# Substitutions in a nanobody against MlaB

The target is the intermembrane phospholipid transport system binding protein MlaB, from Pseudomonadota.

Target sequence: MSESLSWMQTGDTLALSGELDQDVLLPLWEMREEAVKGITCIDLSRVSRVDTGGLALLLHLIDLAKKQGNNVTLQGVNDKVYTLAKLYNLPADVLPR

Starting nanobody, numbered sequentially rather than by an antibody scheme: QVQLVESGGALVQPGGSLRLSCAASGFIPEFSIERWYRQAPGKEREWVAYILIGFGTTSYEDSVKGRFTISRDDARNTVYLQMNSLKPEDTAVYYCAKLYTDRGGEDKYSWGQGTQVTVSS

All structures and outcomes here come from computational assessment of the interface, and none from experiment.

## Leu52 to Phe

Leu52, in the nanobody's CDR2, rests against Ala56, Leu59 and His60 on a target helix. With Phe in its place, the variant scores far below the starting design, which remains the incumbent. The model finds no reliable binding pose, possibly because a rigid ring is too bulky for the space that leucine fills.

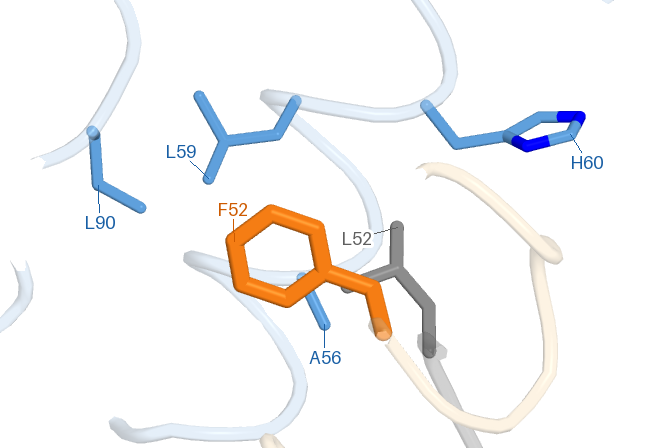
Leu52 to Phe, with the old side chain in gray, the new one in orange, and target residues Ala56, Leu59, His60 and Leu90 in blue. Here and below, any dashes link polar atoms that lie close in one sampled model; the text goes by what most predictions agree on, which may be fewer bonds.

## Phe31 to Tyr and Phe55 to Glu

Phe31 in CDR1 touches the target's Gln22, Leu25 and Gly53, while Phe55 in CDR2 lies against its Leu25, Trp29, Ala56 and Leu57. Changing them to Tyr and Glu, respectively, is predicted to impair binding severely. No dependable pose emerges. A carboxylate on a hydrophobic patch is the likelier culprit, though this variant cannot separate the substitutions.

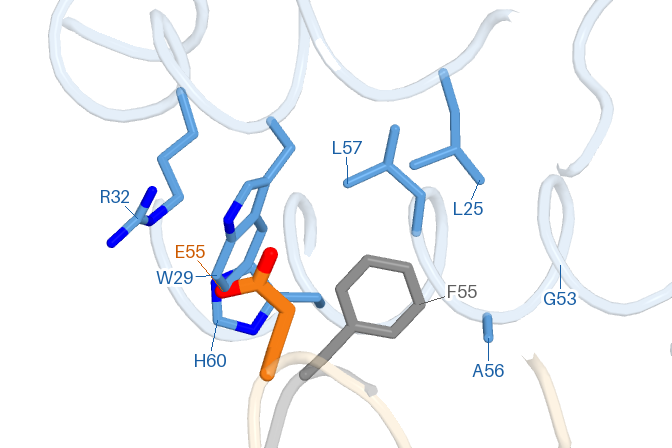
Phe55 to Glu, overlaid on the incumbent's pose, near target Leu25, Trp29, Ala56 and Leu57.

## Arg35 to Trp and Thr101 to Lys

Arg35 in CDR1, which contacts target Tyr88 and hydrogen-bonds to its backbone, becomes Trp. Thr101 in CDR3, which touches target Asp51 and hydrogen-bonds to Thr52, becomes Lys. Predicted affinity is essentially unchanged, and the incumbent stays.

Trp35 meets target Leu90, and Lys101 forms salt bridges with target Asp21 and Asp51. However, the lysine gives up the bonds to Thr52 and sits near the target's positive Arg49, while binder Asp107 loses its salt bridge to target Lys80. The gains and losses plausibly cancel.

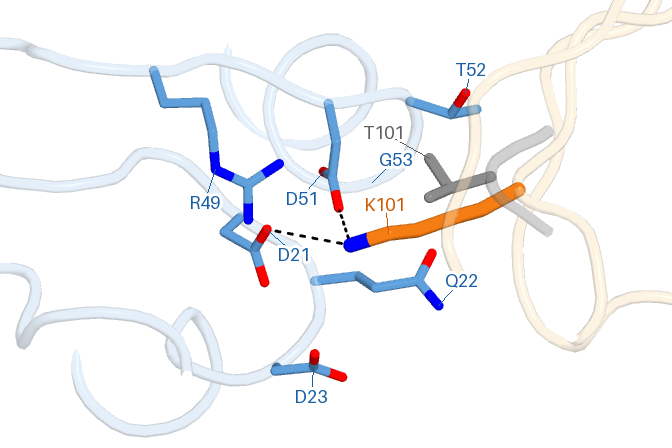
Thr101 to Lys among target Asp21, Gln22, Arg49, Asp51 and Thr52.

## Glu30 to Arg

Glu30 in CDR1 has no consistent contact with the target. Reversing its charge with Arg gives a variant that scores above the incumbent and replaces it.

Arg30 forms a salt bridge with target Asp23 and a hydrogen bond to the backbone of target Gln22, and binder Phe55 now also reaches target His60. A positive side chain probably suits this acidic neighborhood better than a negative one.

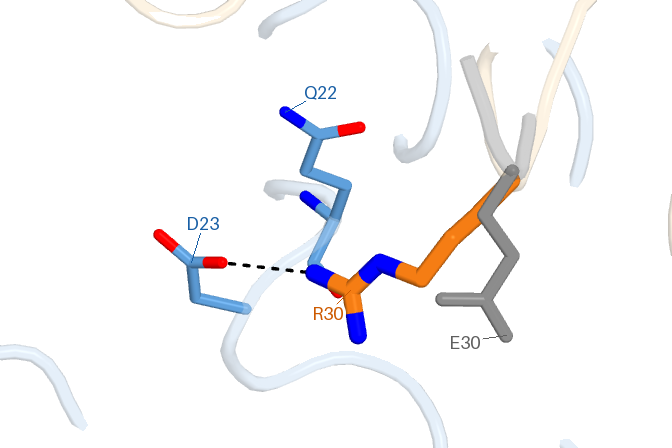
Glu30 to Arg beside target Gln22 and Asp23.

## Phe55 to Val and Asp107 to Leu

Binder Phe55, on the hydrophobic patch around target Trp29, becomes Val, and Asp107 in CDR3 becomes Leu. The aspartate hydrogen-bonds to the backbone and side chain of target Thr52, pairs with target Lys80, and touches the nearby Asp51 and Leu84.

By the model, this variant is far less likely to bind, and it cannot be placed with confidence. A smaller hydrophobic side chain at 55, the removal of polar bonds at 107, or both could be responsible.

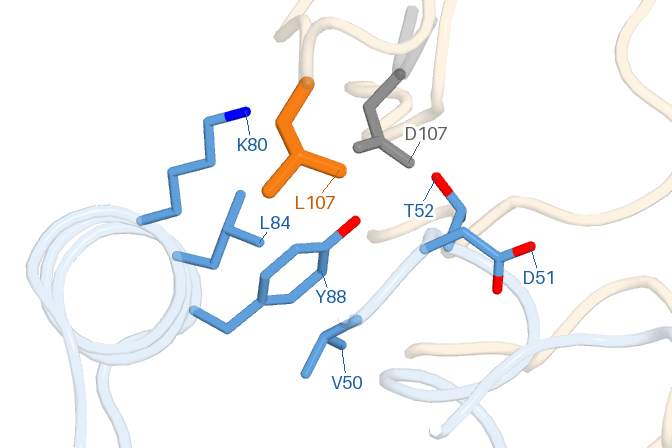
Asp107 to Leu with target Asp51, Thr52, Lys80 and Leu84.

## Tyr100 to Lys

Tyr100 in CDR3 only grazes target Thr52. With Lys here, predicted affinity is much lower and the pose is uncertain. So faint a contact does not explain the result, although the tyrosine might support the shape of CDR3.

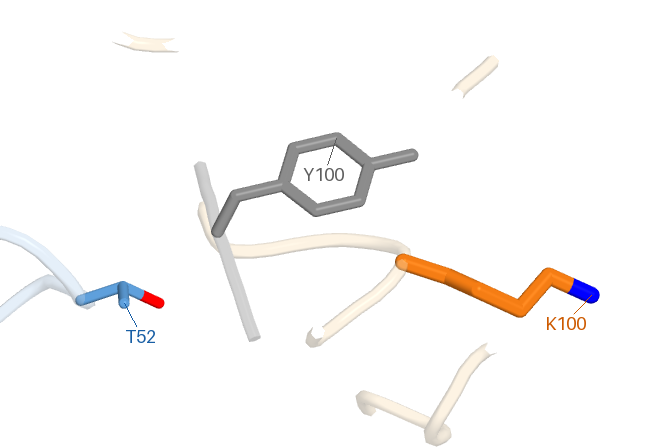
Tyr100 to Lys, overlaid on the incumbent's pose, beside target Thr52.

## Phe55 to Ser and Thr101 to Ala

Ser replaces binder Phe55 on the hydrophobic patch. Ala replaces binder Thr101, which touches target Gln22 and Asp51 and hydrogen-bonds to Thr52. The pair scores below the incumbent.

Ser55 still touches target Trp29 and gains a hydrogen bond to His60, but no longer reaches the target's Leu25, Ala56 or Leu57. Ala101 retains only target Asp51, and binder Arg30 loses its salt bridge. Lost hydrophobic and polar contacts may both contribute.

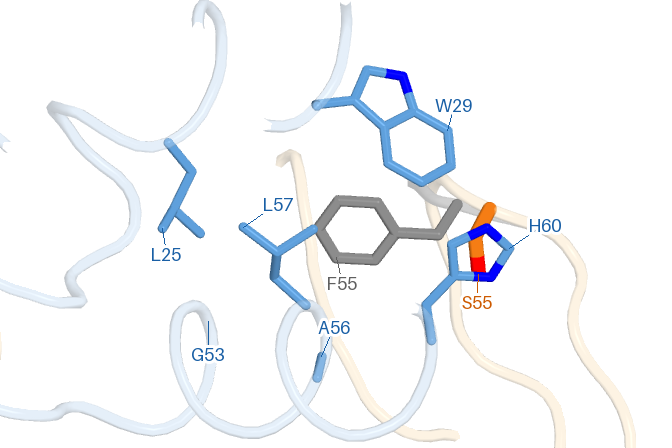
Phe55 to Ser facing target Leu25, Trp29, Ala56, Leu57 and His60.

## Leu99 to Ile and Asp107 to Met

In CDR3, Leu99 lies against target Thr52 and Tyr88, and Asp107 bonds to target Thr52 and Lys80. Substituting Ile and Met, respectively, is predicted to impair binding greatly. The model settles on no convincing pose. Methionine cannot reproduce the carboxylate's bonds, and isoleucine's branch near the backbone may fit poorly, but their shares of the loss are unknown.

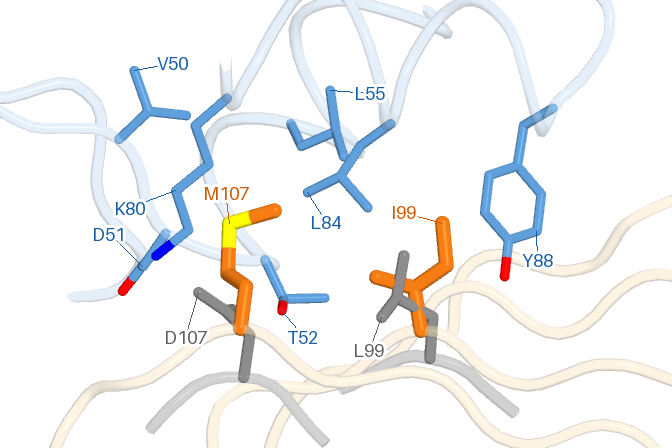
Leu99 to Ile and Asp107 to Met near target Thr52, Lys80, Leu84 and Tyr88.

## Phe31 to Tyr and Arg35 to Thr

In CDR1, Phe31, which touches target Gln22, Leu25 and Gly53, becomes Tyr. Arg35, which hydrogen-bonds to the backbone of target Tyr88, becomes Thr. Predicted affinity is higher, and this variant becomes the incumbent.

Tyr31 keeps the same partners, Thr35 merely brushes target Tyr88, and binder Phe55 loses touch with target His60. These contacts do not account for the gain, and neither substitution can be credited alone. Tyr31 is tolerated here, which points to Glu55 as the problem in their earlier pairing.

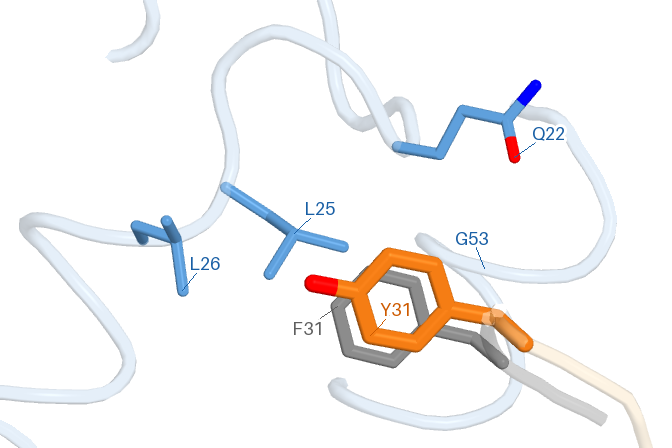
Phe31 to Tyr with target Gln22, Leu25, Leu26 and Gly53.

## Thr57 to Ser and Tyr109 to Leu

Thr57 in CDR2 hydrogen-bonds to target His60 and touches Asp63, while Tyr109 in CDR3 leans on target Tyr88. With Ser at 57 and Leu at 109, the nanobody is more likely to bind, by the model, and both substitutions are carried forward.

Ser57 hydrogen-bonds to target Asp63 as well as His60, and Leu109 contacts target Leu87 as well as Tyr88. Binder Tyr50 picks up target Leu90, and binder Phe55 regains target His60. The smaller side chains may let the surfaces settle together, though either could supply most of the benefit.

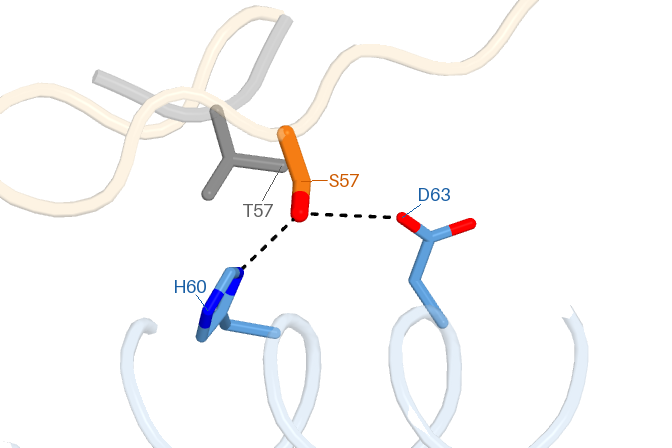
Thr57 to Ser beside target His60 and Asp63.

## Leu52 to Ser and Leu109 to Phe

Binder Leu52, against target Ala56, Leu59 and His60, becomes Ser. Binder Leu109, against target Leu87 and Tyr88, becomes Phe. The result scores far below the incumbent.

Ser52 scarcely reaches target Ala56, and Phe109 keeps only target Leu87. Binder Ile33 and Tyr37 also lose hydrogen bonds to target Tyr88. Together with the Phe52 result, this suggests that position 52 needs a medium-sized hydrophobic residue, although Phe109 may share the blame.

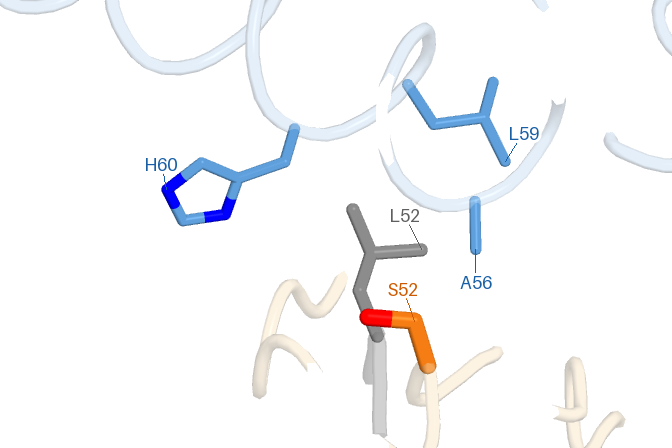
Leu52 to Ser facing target Ala56, Leu59 and His60.

## Tyr31 to Ser

The ring of binder Tyr31 covers target Gln22, Leu25 and Gly53. When Ser takes its place, predicted affinity is far lower.

Ser31 hydrogen-bonds to target Gln22, but the ring's packing is gone. Because Phe and Tyr both cover this spot, the broad aromatic face appears to matter more than a hydroxyl. Target Gly53 has no side chain, which probably leaves room for a ring.

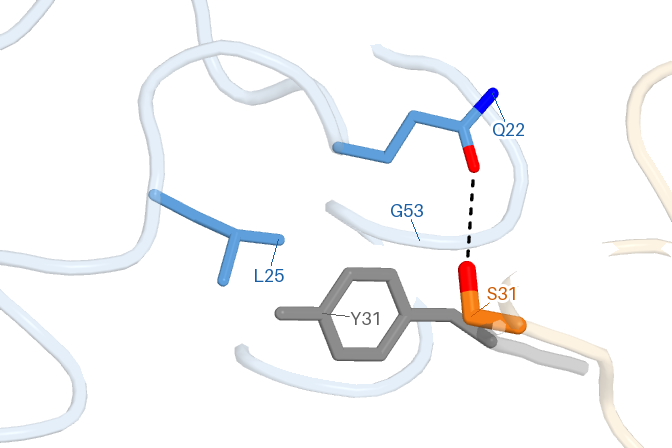
Tyr31 to Ser near target Gln22, Leu25 and Gly53.

## Leu99 to Val and Asp107 to Asn

Binder Leu99 now contacts target Thr52, Leu84 and Tyr88, and its backbone hydrogen-bonds to that tyrosine. It becomes Val, while binder Asp107, the partner of target Thr52 and Lys80, becomes Asn. The model rates this variant much less likely to bind.

Asn107 preserves the hydrogen bonds to target Thr52 but not the salt bridge. Val99 loses target Leu84 and the bond to Tyr88. Both substitutions are conservative, so the charge at 107, the reach at 99, or both seem important.

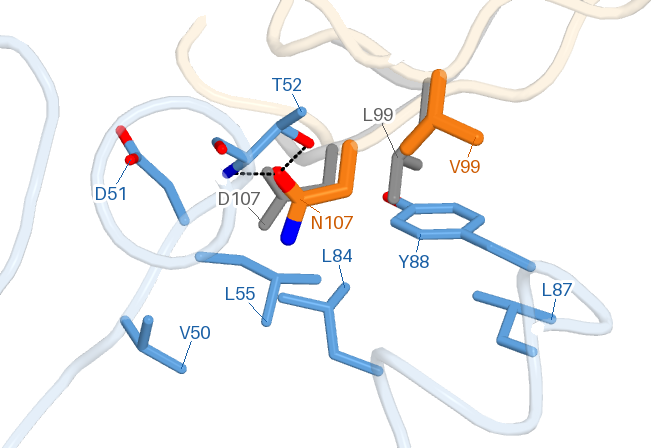
Leu99 to Val and Asp107 to Asn with target Asp51, Thr52, Leu84 and Tyr88.

## Ala97 to Gln and Lys98 to Asp

At the start of CDR3, Ala97 makes only glancing contact with target Tyr88, and the backbone of Lys98 hydrogen-bonds to the same residue. Changing them to Gln and Asp, respectively, is predicted to impair binding.

Gln97 gains a hydrogen bond to the backbone of target Tyr88, but Asp98 makes no lasting contact, and binder Ile33 loses its hold on that tyrosine. The new bond apparently fails to repay the disturbance around it.

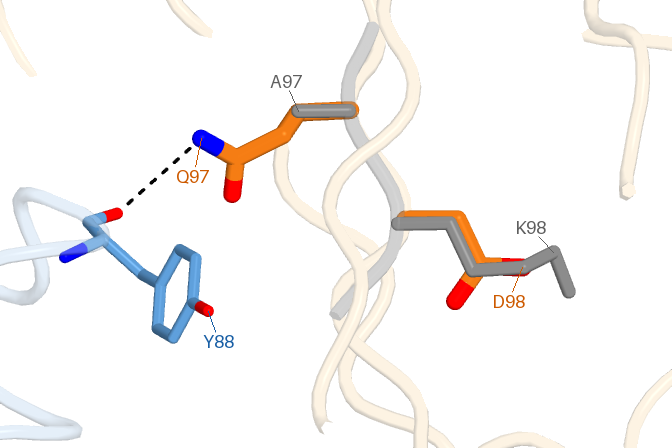
Ala97 to Gln and Lys98 to Asp beside target Tyr88.

## Asp107 to Leu

Binder Asp107, hydrogen-bonded to target Thr52 and paired with target Lys80, becomes Leu, this time alone. The variant scores far below the incumbent.

Leu107 fits against target Asp51, Thr52, Lys80 and Leu84, but makes neither the hydrogen bonds nor the salt bridge. Filling the space thus seems a poor substitute for the carboxylate's chemistry, in line with the paired substitutions at this position.

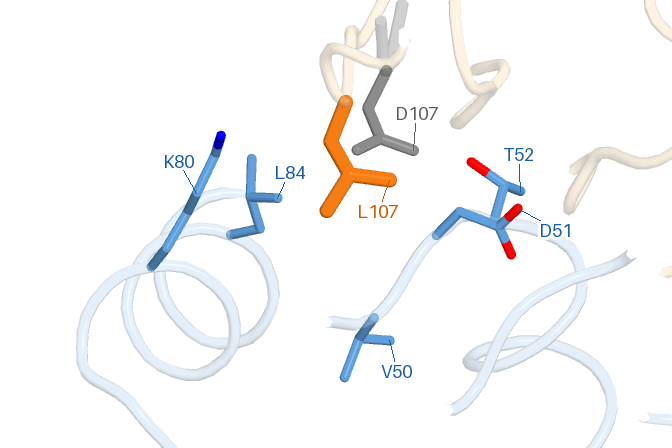
Asp107 to Leu among target Val50, Asp51, Thr52, Lys80 and Leu84.

## Thr101 to Asn

Binder Thr101 touches target Gln22 and Asp51 and hydrogen-bonds to the backbone of target Thr52. Asn at this position gives a lower predicted affinity.

Asn101 keeps the packing but bonds to target Gln22 instead. The backbones of binder Leu99 and Gly105 also lose their bonds to target Tyr88 and Arg49. The link to target Thr52 may help seat CDR3: Ala lost it too, as did Lys, whose new salt bridges perhaps compensated.

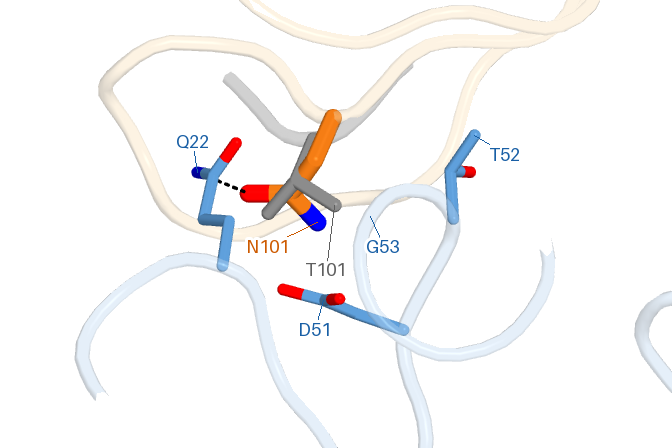
Thr101 to Asn with target Gln22, Asp51, Thr52 and Gly53.

## Phe55 to Glu and Asp107 to Ser

Glu replaces binder Phe55, which spans target Leu25, Trp29, Ala56, Leu57 and His60. Ser replaces binder Asp107, which bonds to target Thr52 and Lys80. Binding is far less likely, by the model, and no trustworthy pose is found. The variant puts a charge on a hydrophobic patch and removes one from a polar site, and either could be enough.

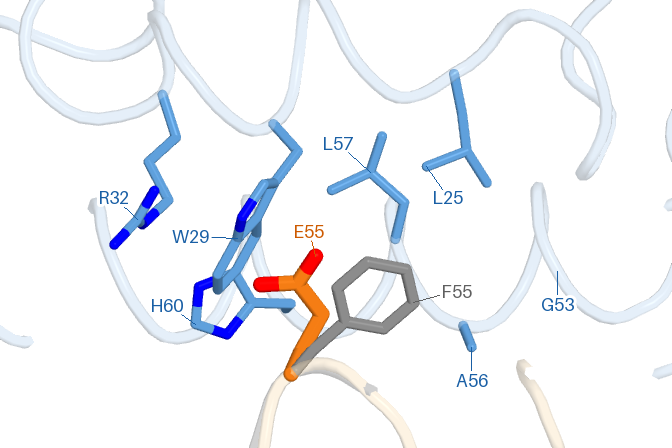
Phe55 to Glu, overlaid on the incumbent's pose, with target Leu25, Trp29, Ala56, Leu57 and His60.

## The final design and what the predictions favor

The best design carries Glu30 to Arg, Phe31 to Tyr, Arg35 to Thr, Thr57 to Ser and Tyr109 to Leu. It scores far above the start, and its interface is predicted with confidence.

Final sequence: QVQLVESGGALVQPGGSLRLSCAASGFIPRYSIETWYRQAPGKEREWVAYILIGFGSTSYEDSVKGRFTISRDDARNTVYLQMNSLKPEDTAVYYCAKLYTDRGGEDKLSWGQGTQVTVSS

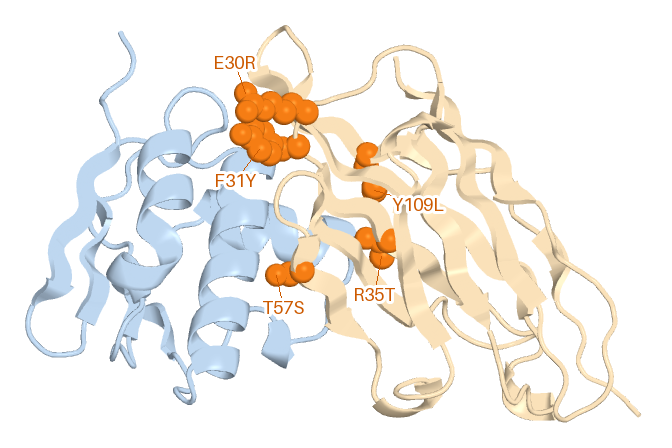
The final complex, with the target in pale blue, the nanobody in pale orange, and side chains that differ from the start as orange spheres.

The predictions favor hydrophobic cover on MlaB's helices. That means an aromatic ring at binder position 31 over target Leu25 and Gly53, Phe at 55 on the patch around target Trp29, and Leu at 52 against target Ala56, Leu59 and His60. Around target Tyr88, they favor leucines at binder positions 99 and 109, with the contacts of binder Ile33 and Tyr37 left intact. The evidence for 55, 99 and 109 comes only from paired substitutions.

Among polar contacts, the clearest preference is for Asp at binder position 107, joining target Thr52 and Lys80, supported by Thr at 101. Arg is favored over Glu at 30, although its salt bridge to target Asp23 does not persist in the final model. Ser at 57, facing target His60 and Asp63, and Thr at 35 are each favored as part of a pair.

The changes to avoid, by these predictions, are shrinking or charging the hydrophobic anchors, enlarging binder Leu52 to Phe, removing the carboxylate at 107, and putting Lys in place of binder Tyr100, however little that tyrosine touches the target.